Antibody variants against a Campylobacterales zinc finger domain-containing protein

The target is a zinc finger domain-containing protein from Campylobacterales, or possibly one domain of it: MFDIATISTAVGSVKTAIEIAKLIKESSGSLQKAELDLKLAELITSLADVKLQMADIKDALLESENEKKELKAKLALQAKLEFEMPYYWTIEEDGEKDGPFCQLCYDKEKKLIRLQDLQDGEWLCHSCGKLFKDKTYTSRNYY

The starting antibody Fv, with heavy (H:) and light (L:) chains each numbered sequentially: VH: QVQLKESGPGLVAPSQSLSITCTVSGFSLTNRDVNWVRQPPGKGLEWLGMIWGTGTTNYNSALKSRLSISKDNSKSQVFLKMNSLHTDDTARYYCARQFFRGLKYWGQGTTLTVSS VL: DIQMTQSPASLSASVGETVTITCRASGNIGTNLAWYQQKQGKSPQLLVYYASKLLDGVPSRFSGSGSGTQYSLKINSLQPEDFGSYYCQHVKKYTYTFGGGTKLEIK

In silico complex, binder last:
């Protein structure tokens, strides 16, 4: 999970790197080689920290974008979903209905599972095992 | 807009394996079914199989021993694999999205030639 | 598996004529039948599903009928764009089988 503490840490590391670079610039004519090498090592370490924090921020942004995409897809599906007892249908852009889809799987888990046509007006969900009957179902009284 | 596009190797030697990718857009593979259909040159359409949103597959019984259909939902890709190719497998291969009681949306197809 | 027998295999007709293409299933498929049109070099296009339901945008001169094992596609007053190949397909249960096709050619 991305948080403000991660950003604050990255900002802190950038501030530290800037301070070290400024100190090197202001003192460059008076520093001994060993002192300059030490300050450069500190700068490199600070920049490496920034690099690591930027990688974490990048990963968090990608995760956030994926979650946003999934939420938009779910909202779009909800707007196109029609319940027509006993199950769900999706409405295509041209107004045609596609389906039927399992009511139980959608209501419980928001999963859109196409029902298998058993022919006799019966429809089976292979995911949850629920059996649905359409308007053409006739009882077995006419066998 | 619902779109499907097939991509494959074009030319393959006999006895080798075929892999064709169907890349889809405008719908989710988790809640729609995709079919594979082929058409040999000058001949009719032959249904190969399908993959359901759940990942369940069904195959043409005559070809079942050589076919495998799989998918990657996150990449919006469906894969057709066929082993032990013969020259008779030369055809245009289509992917198509299921719509209630028919195949409403089709890719443009990709040609596979099986030749030495 | 259920086999689809489509007839005729080839048909010649003039613009303005009415033609009928038939399919017979080897077992009862109810209304689980679709019809497709394929122009030369193009992908198939769905015309009819559920044996008789016309897809939106398909001209009303097309009509499908039948149930059980016998099905027909009728094209009234043929237009130049109607020439091509036609296929029936059963969509019952686990396997979907196409008919052999009908090539409709201009006379």
């Amino acid at each position: 999970m991305f948080d403000i503490a991660t950003i604050s840490t990255a900002v802190g590391s950038v501030k530290t790197a800037i301070e070290i670079a400024k100190l090197i610039k202001e003192s460059s004519g008076s520093l001994q080689k060993a002192e300059l090498d030490l300050k450069l090592a500190e700068l490199i370490t600070s920049l490496a920290d920034v690099k690591l924090q930027m990688a974490d921020i990048k990963d968090a942004l990608l995760e956030s974008e994926n979650e946003k995409k999934e939420l938009k897809a779910k909202l779009a599906l909800q707007a196109k979903l029609e319940f027509e007892m006993p199950y769900y249908w999706t409405i295509e852009e041209d107004g045609e209905k596609d389906g039927p889809f399992c009511q139980l799987c959608y209501d419980k888990e928001k999963k859109l599972i196409r029902l298998q046509d058993l022919q006799d007006g019966e429809w089976l969900c292979h995911s949850c095992g629920k059996l649905f009957k359409d308007k053409t179902y006739t009882s077995r009284n006419y066998y | 807009q619902v779109q499907l596009k097939e991509s494959g190797p074009g030319l393959v030697a006999p006895s080798q394996s075929l892999s064709i990718t169907c890349t889809v857009s405008g719908f989710s593979l988790t809640n729609r079914d995709v079919n594979w259909v082929r058409q040999p040159p000058g001949k009719g359409l032959e249904w190969l199989g399908m993959i359901w949103g759940t990942g369940t597959t069904n195959y043409n019984s005559a070809l079942k021993s050589r076919l495998s259909i799989s998918k990657d939902n996150s990449k919006s890709q469906v894969f057709l694999k066929m082993n032990s190719l013969h020259t008779d497998d030369t055809a245009r291969y289509y992917c198509a999205r299921q719509f209630f009681r028919g195949l409403k949306y089709w890719g443009q197809g990709t040609t596979l030639t099986v030749s030495s | 598996d259920i086999q689809m027998t489509q007839s005729p295999a080839s048909l010649s007709a003039s613009v303005g004529e009415t033609v009928t293409i038939t399919c017979r299933a080897s077992g009862n498929i109810g209304t689980n039948l679709a019809w497709y049109q394929q122009k030369q070099g193009k992908s198939p296009q769905l015309l009819v599903y559920y044996a008789s339901k016309l897809l939106d945008g398909v001209p009303s001169r097309f009509s499908g009928s039948g149930s059980g094992t016998q099905y027909s596609l009728k094209i009234n007053s043929l237009q130049p764009e109607d020439f091509g190949s036609y296929y029936c397909q059963h969509v019952k249960k686990y396997t979907y089988t196409f008919g052999g096709g009908t090539k409709l050619e201009i006379k």

None of these binders has been made or assayed, so every structure and binding effect is a prediction.

Mutant 1. We change H:Asn31 to Tyr and L:Leu55 to Ala, and predicted binding is stronger. In CDR-H1, the asparagine packs only against target Leu112, while the larger tyrosine also reaches Ala73, Lys74 and Leu77 on a target helix. In CDR-L2, alanine gives up a marginal contact with target Glu96. Covering the helix plausibly helps, but the substitutions arrive together and other contacts shift, so neither can take the credit. This becomes the parent sequence.

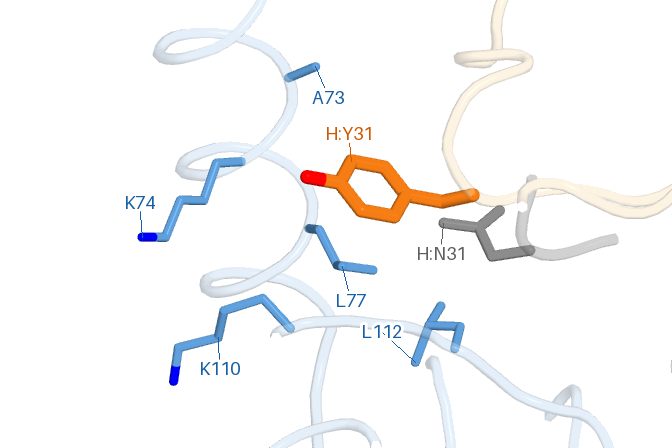
H:Asn31 to Tyr, with the old side chain gray, the new one orange, and target Ala73, Lys74, Leu77 and Leu112 blue. Only one of the repeated predictions is pictured each time, with dashes for its possible hydrogen bonds; the discussion ignores those that don't recur across predictions.

Mutant 2. H:Lys104 to Ile, in CDR-H3, is strongly disfavored by the calculation. The lysine forms salt bridges with target Asp94 and Glu96, which an uncharged isoleucine cannot do. The mutant has no reliable bound model, so we can only infer that this acidic patch needs its positive partner. The parent sequence stays.

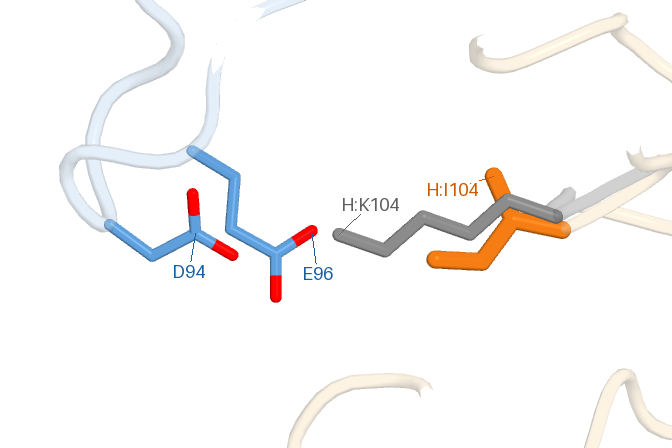
H:Lys104 to Ile, laid onto the parent's pose, beside target Asp94 and Glu96.

Mutant 3. With L:Asn32 to Phe, in CDR-L1, predicted binding is much weaker. The asparagine only grazes target Asp117 and Gln119, yet with phenylalanine the antibody cannot be placed with confidence. Such faint contacts do not explain the loss, though a bulky side chain may fit poorly here. We discard it.

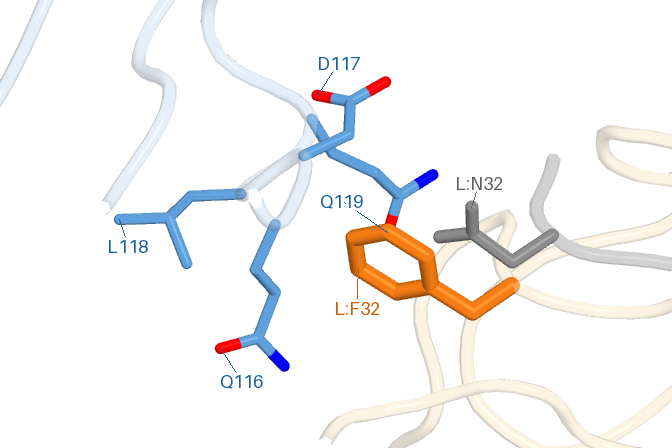
L:Asn32 to Phe, near target Asp117 and Gln119.

Mutant 4. L:Tyr94 to Lys, in CDR-L3, is predicted to be severely damaging. The tyrosine lies against target Gln116 and His126 and hydrogen bonds to the backbone of target Arg114. No trustworthy complex emerges for lysine. A flexible, charged chain may be a poor replacement for that packing surface, so we keep the parent sequence.

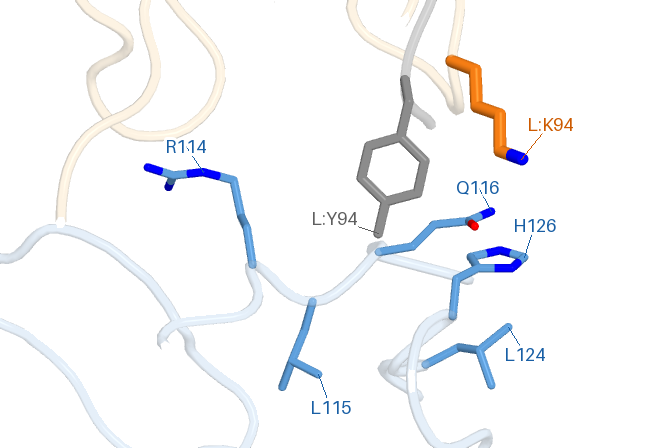
L:Tyr94 to Lys, laid onto the parent's pose, with target Arg114, Gln116 and His126.

Mutant 5. The calculation heavily disfavors H:Arg97 to Leu. This CDR-H3 arginine makes salt bridges to target Glu92 and Asp98. Leucine offers these carboxylates neither charge nor hydrogen bonds, which probably accounts for the result, although the mutant's binding mode is uncertain. Arginine stays.

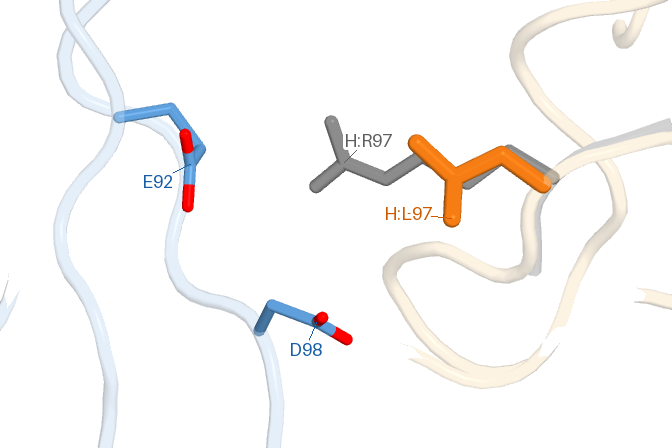
H:Arg97 to Leu, facing target Glu92 and Asp98.

Mutant 6. H:Phe99 to Tyr, also in CDR-H3, gives far weaker predicted binding. The phenylalanine rests on target Glu92, Glu96, Lys97 and Asp98, all strand residues. Tyrosine adds only a hydroxyl, yet leaves no dependable model of the complex. Perhaps there is no room beyond the tip of the ring. The parent sequence is unchanged.

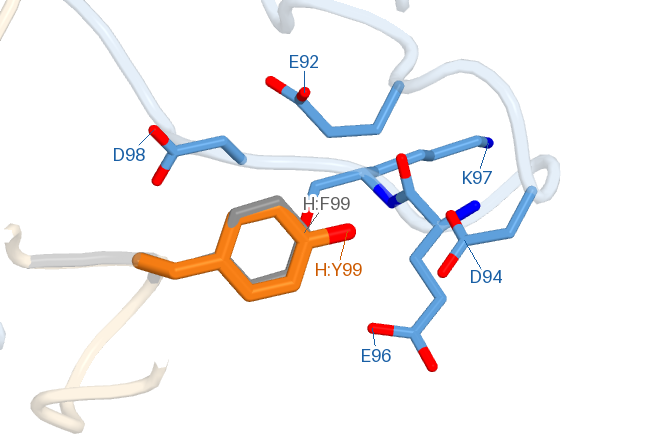
H:Phe99 to Tyr, laid onto the parent's pose, among target Glu92, Glu96, Lys97 and Asp98.

Mutant 7. L:Asp56 to Ser, in CDR-L2, is predicted to be advantageous. The aspartate holds a negative charge close to target Asp94 and Glu96. Neutral serine instead packs against Glu96 and shares a backbone hydrogen bond with it, while L:Asn32 settles against target Asp117. Relief of charge repulsion is the likely benefit, and this is our new parent sequence.

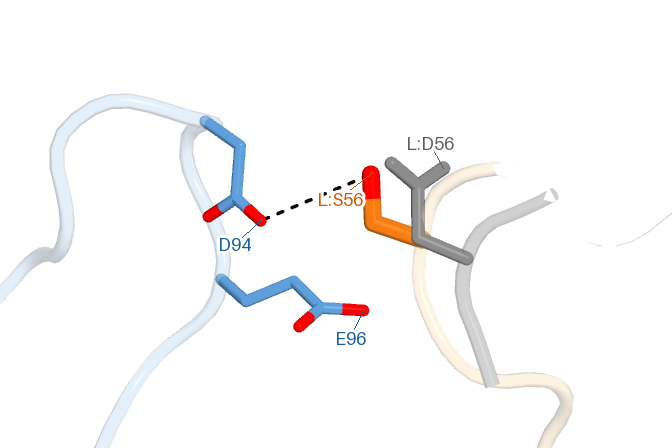
L:Asp56 to Ser, beside target Asp94 and Glu96.

Mutant 8. H:Asp33 to Glu, in CDR-H1, is favored by the calculation. Both acids form a salt bridge with Arg114 in a target loop, but glutamate, longer by a methylene, also packs against it. That closer fit seems to outweigh contacts lost elsewhere, including H:Thr54 with target Ile113. We carry the glutamate forward.

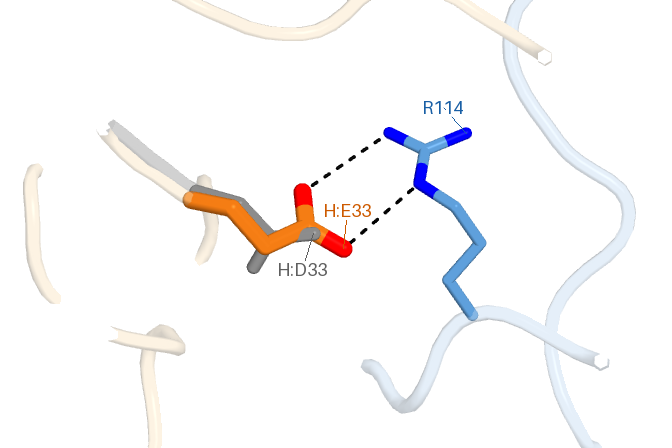
H:Asp33 to Glu, with target Arg114.

Mutant 9. Together, H:Arg101 to Ser and L:Gly30 to Ile leave predicted binding about the same. In CDR-H3, the arginine only brushes target Arg114, Leu115 and Gln116, and serine makes no lasting contact. In CDR-L1, isoleucine turns a slight touch on target Gln119 into packing on Asp117 and Gln119. Meanwhile H:Phe100 loses contact with target Pro100 and Trp123. Gains and losses may cancel, and neither substitution is kept.

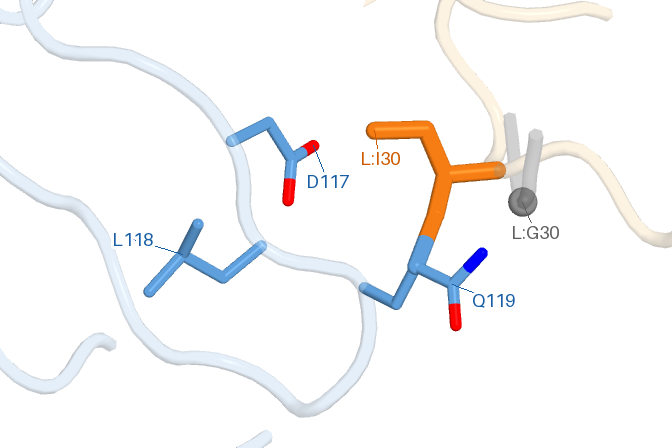
L:Gly30 to Ile, near target Asp117, Leu118 and Gln119.

Mutant 10. H:Arg97 to Tyr is predicted to be highly damaging. Tyrosine can donate a hydrogen bond, but it cannot reproduce the salt bridges to target Glu92 and Asp98, and the antibody again has no convincing placement. As with leucine, the missing charge is the likely cause. We retain arginine.

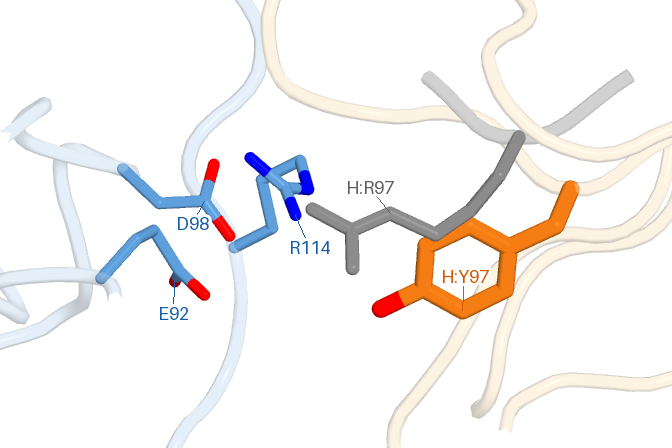
H:Arg97 to Tyr, with target Glu92, Asp98 and Arg114.

Mutant 11. H:Phe100 to Ile, in CDR-H3, is predicted to be tolerated, with no clear change. The ring packs against target Trp89, Gly99, Pro100 and Trp123. Isoleucine loses all that packing but preserves the backbone hydrogen bonds to target Asp98 and Arg114. This suggests that the main chain matters more here than the ring. With nothing gained, the parent sequence stands.

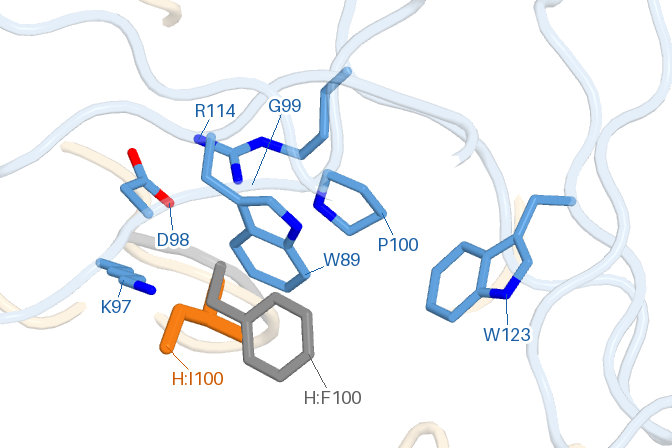
H:Phe100 to Ile, among target Trp89, Asp98, Pro100, Arg114 and Trp123.

Mutant 12. We combine L:Lys92 to Tyr with L:Tyr94 to Leu, both in CDR-L3, and the calculation favors the pair. Where lysine hardly reaches target Gln119, tyrosine packs against it. Leucine maintains the packing on target Gln116 and His126, so that contact does not seem to need a ring. The added surface at L:92 may supply the gain, but neither substitution is tried alone. Both enter the parent sequence.

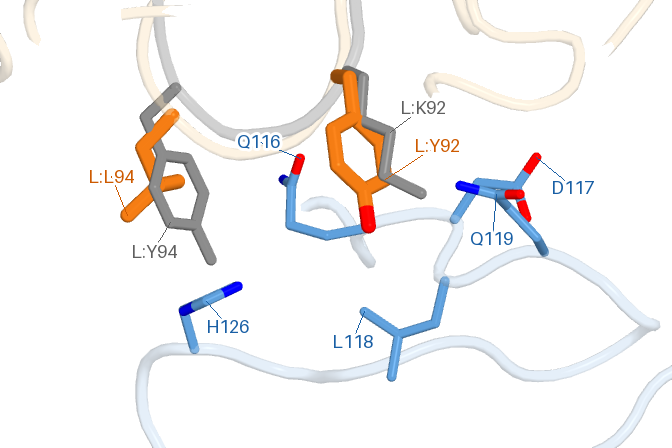
L:Lys92 to Tyr and L:Tyr94 to Leu, with target Gln116, Gln119 and His126.

Mutant 13. For L:Asn32 to Arg with L:Leu94 to Lys, predicted binding is far weaker. Arginine keeps the packing on target Asp117 and adds a salt bridge to it. Lysine, however, loses target His126 and scarcely meets Gln116. Since lysine alone at L:94 is heavily disfavored in mutant 4, it is the natural suspect, though the bulk of arginine may also contribute. We take neither forward.

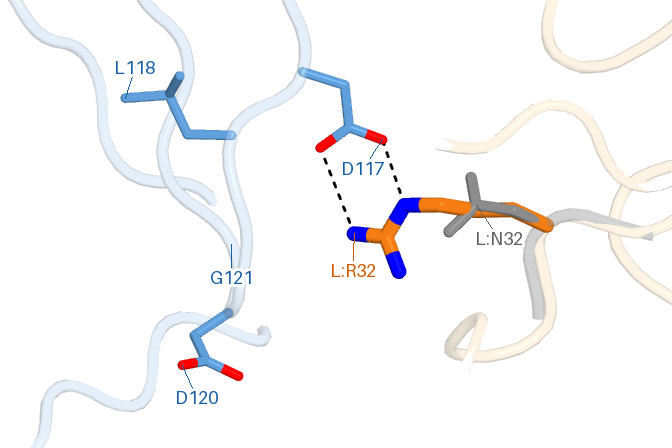
L:Asn32 to Arg, with the parent laid onto the mutant's pose, near target Asp117 and Leu118.

Mutant 14. H:Glu33 to Asp with L:Ile29 to Ala is disfavored by the calculation. Aspartate keeps the salt bridge to target Arg114 but loses the packing, and neighboring H:Arg32 loses its salt bridge to target Glu92. In CDR-L1, a glancing contact with target Gln119 becomes a backbone hydrogen bond. The result agrees with the preference for glutamate in mutant 8, although the alanine's share is unknown. The parent sequence remains.

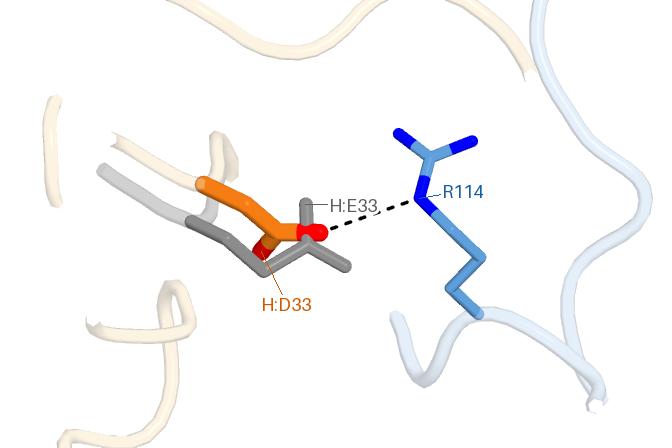
H:Glu33 to Asp, with target Arg114.

Mutant 15. Predicted binding is essentially unchanged by H:Phe99 to Leu. Leucine still packs on target Glu92, Glu96 and Asp98, giving up only Lys97. Set beside the tyrosine result, this suggests a site that accepts nonpolar side chains but not extra length or a hydroxyl. We stay with phenylalanine.

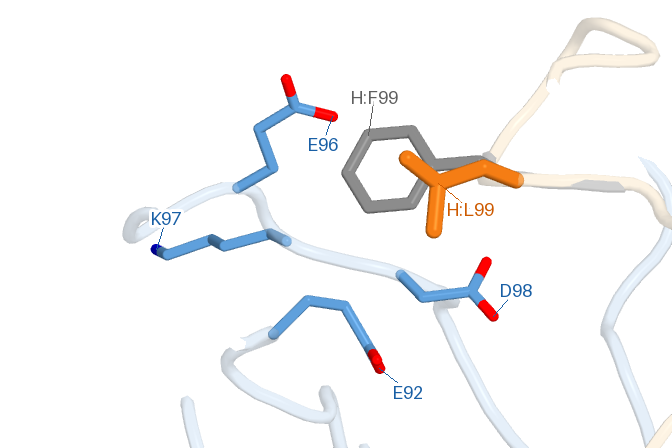
H:Phe99 to Leu, among target Glu92, Glu96, Lys97 and Asp98.

Mutant 16. H:Arg97 to Asn is sharply disfavored by the calculation. Short, neutral asparagine loses the salt bridges to target Glu92 and Asp98 and finds no stable contact in their place. H:Lys104 also loses its bridge to target Asp94, and H:Phe100 its packing on target Pro100 and Trp123. The arginine appears to help seat the whole CDR-H3 loop, and we keep it.

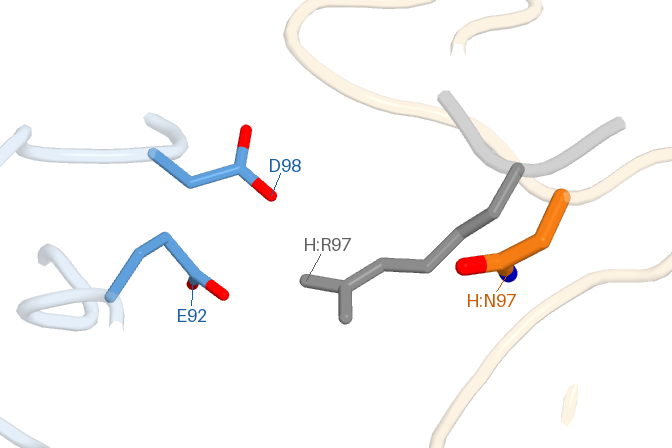
H:Arg97 to Asn, facing target Glu92 and Asp98.

The best design is mutant 12, which carries H:Asn31 to Tyr, H:Asp33 to Glu, L:Leu55 to Ala, L:Asp56 to Ser, L:Lys92 to Tyr and L:Tyr94 to Leu. Its predicted binding is far stronger than that of the starting antibody, and its interface is modelled with confidence.

Its sequence is: VH: QVQLKESGPGLVAPSQSLSITCTVSGFSLTYREVNWVRQPPGKGLEWLGMIWGTGTTNYNSALKSRLSISKDNSKSQVFLKMNSLHTDDTARYYCARQFFRGLKYWGQGTTLTVSS VL: DIQMTQSPASLSASVGETVTITCRASGNIGTNLAWYQQKQGKSPQLLVYYASKLASGVPSRFSGSGSGTQYSLKINSLQPEDFGSYYCQHVYKLTYTFGGGTKLEIK

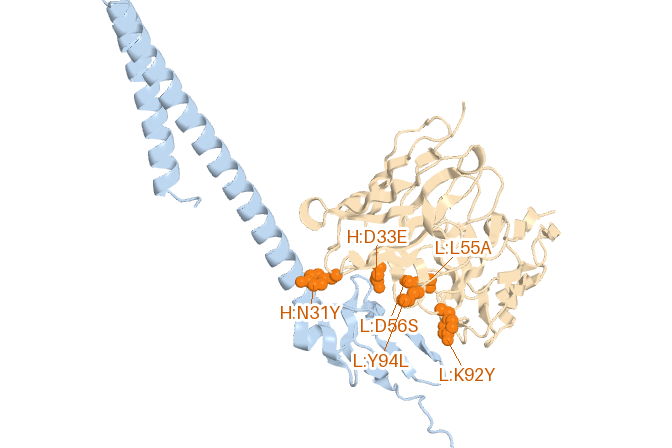
The final complex, with the target pale blue, the binder pale orange, and side chains that differ from the start as orange spheres.

So what does this target want? Above all, the predictions favor positive charge against its acidic patch: H:Arg97 for target Glu92 and Asp98, supported by H:Arg32, and H:Lys104 for target Asp94 and Glu96. Beside that patch, they prefer neutral serine to aspartate at L:56. Target Arg114 calls for an acid at H:33, preferably glutamate.

Around these charges, the predictions favor well-fitted packing: phenylalanine or leucine at H:99, and leucine or tyrosine at L:94 against target Gln116 and His126. H:100 keeps its backbone hydrogen bonding with either phenylalanine or isoleucine. Tyrosines at H:31, on the target helix, and at L:92, on target Gln119, belong to favored pairs, though their individual contributions are unresolved.

The predictions argue against removing the charge at H:97 or H:104, and against tyrosine at H:99, lysine at L:94 and phenylalanine at L:32.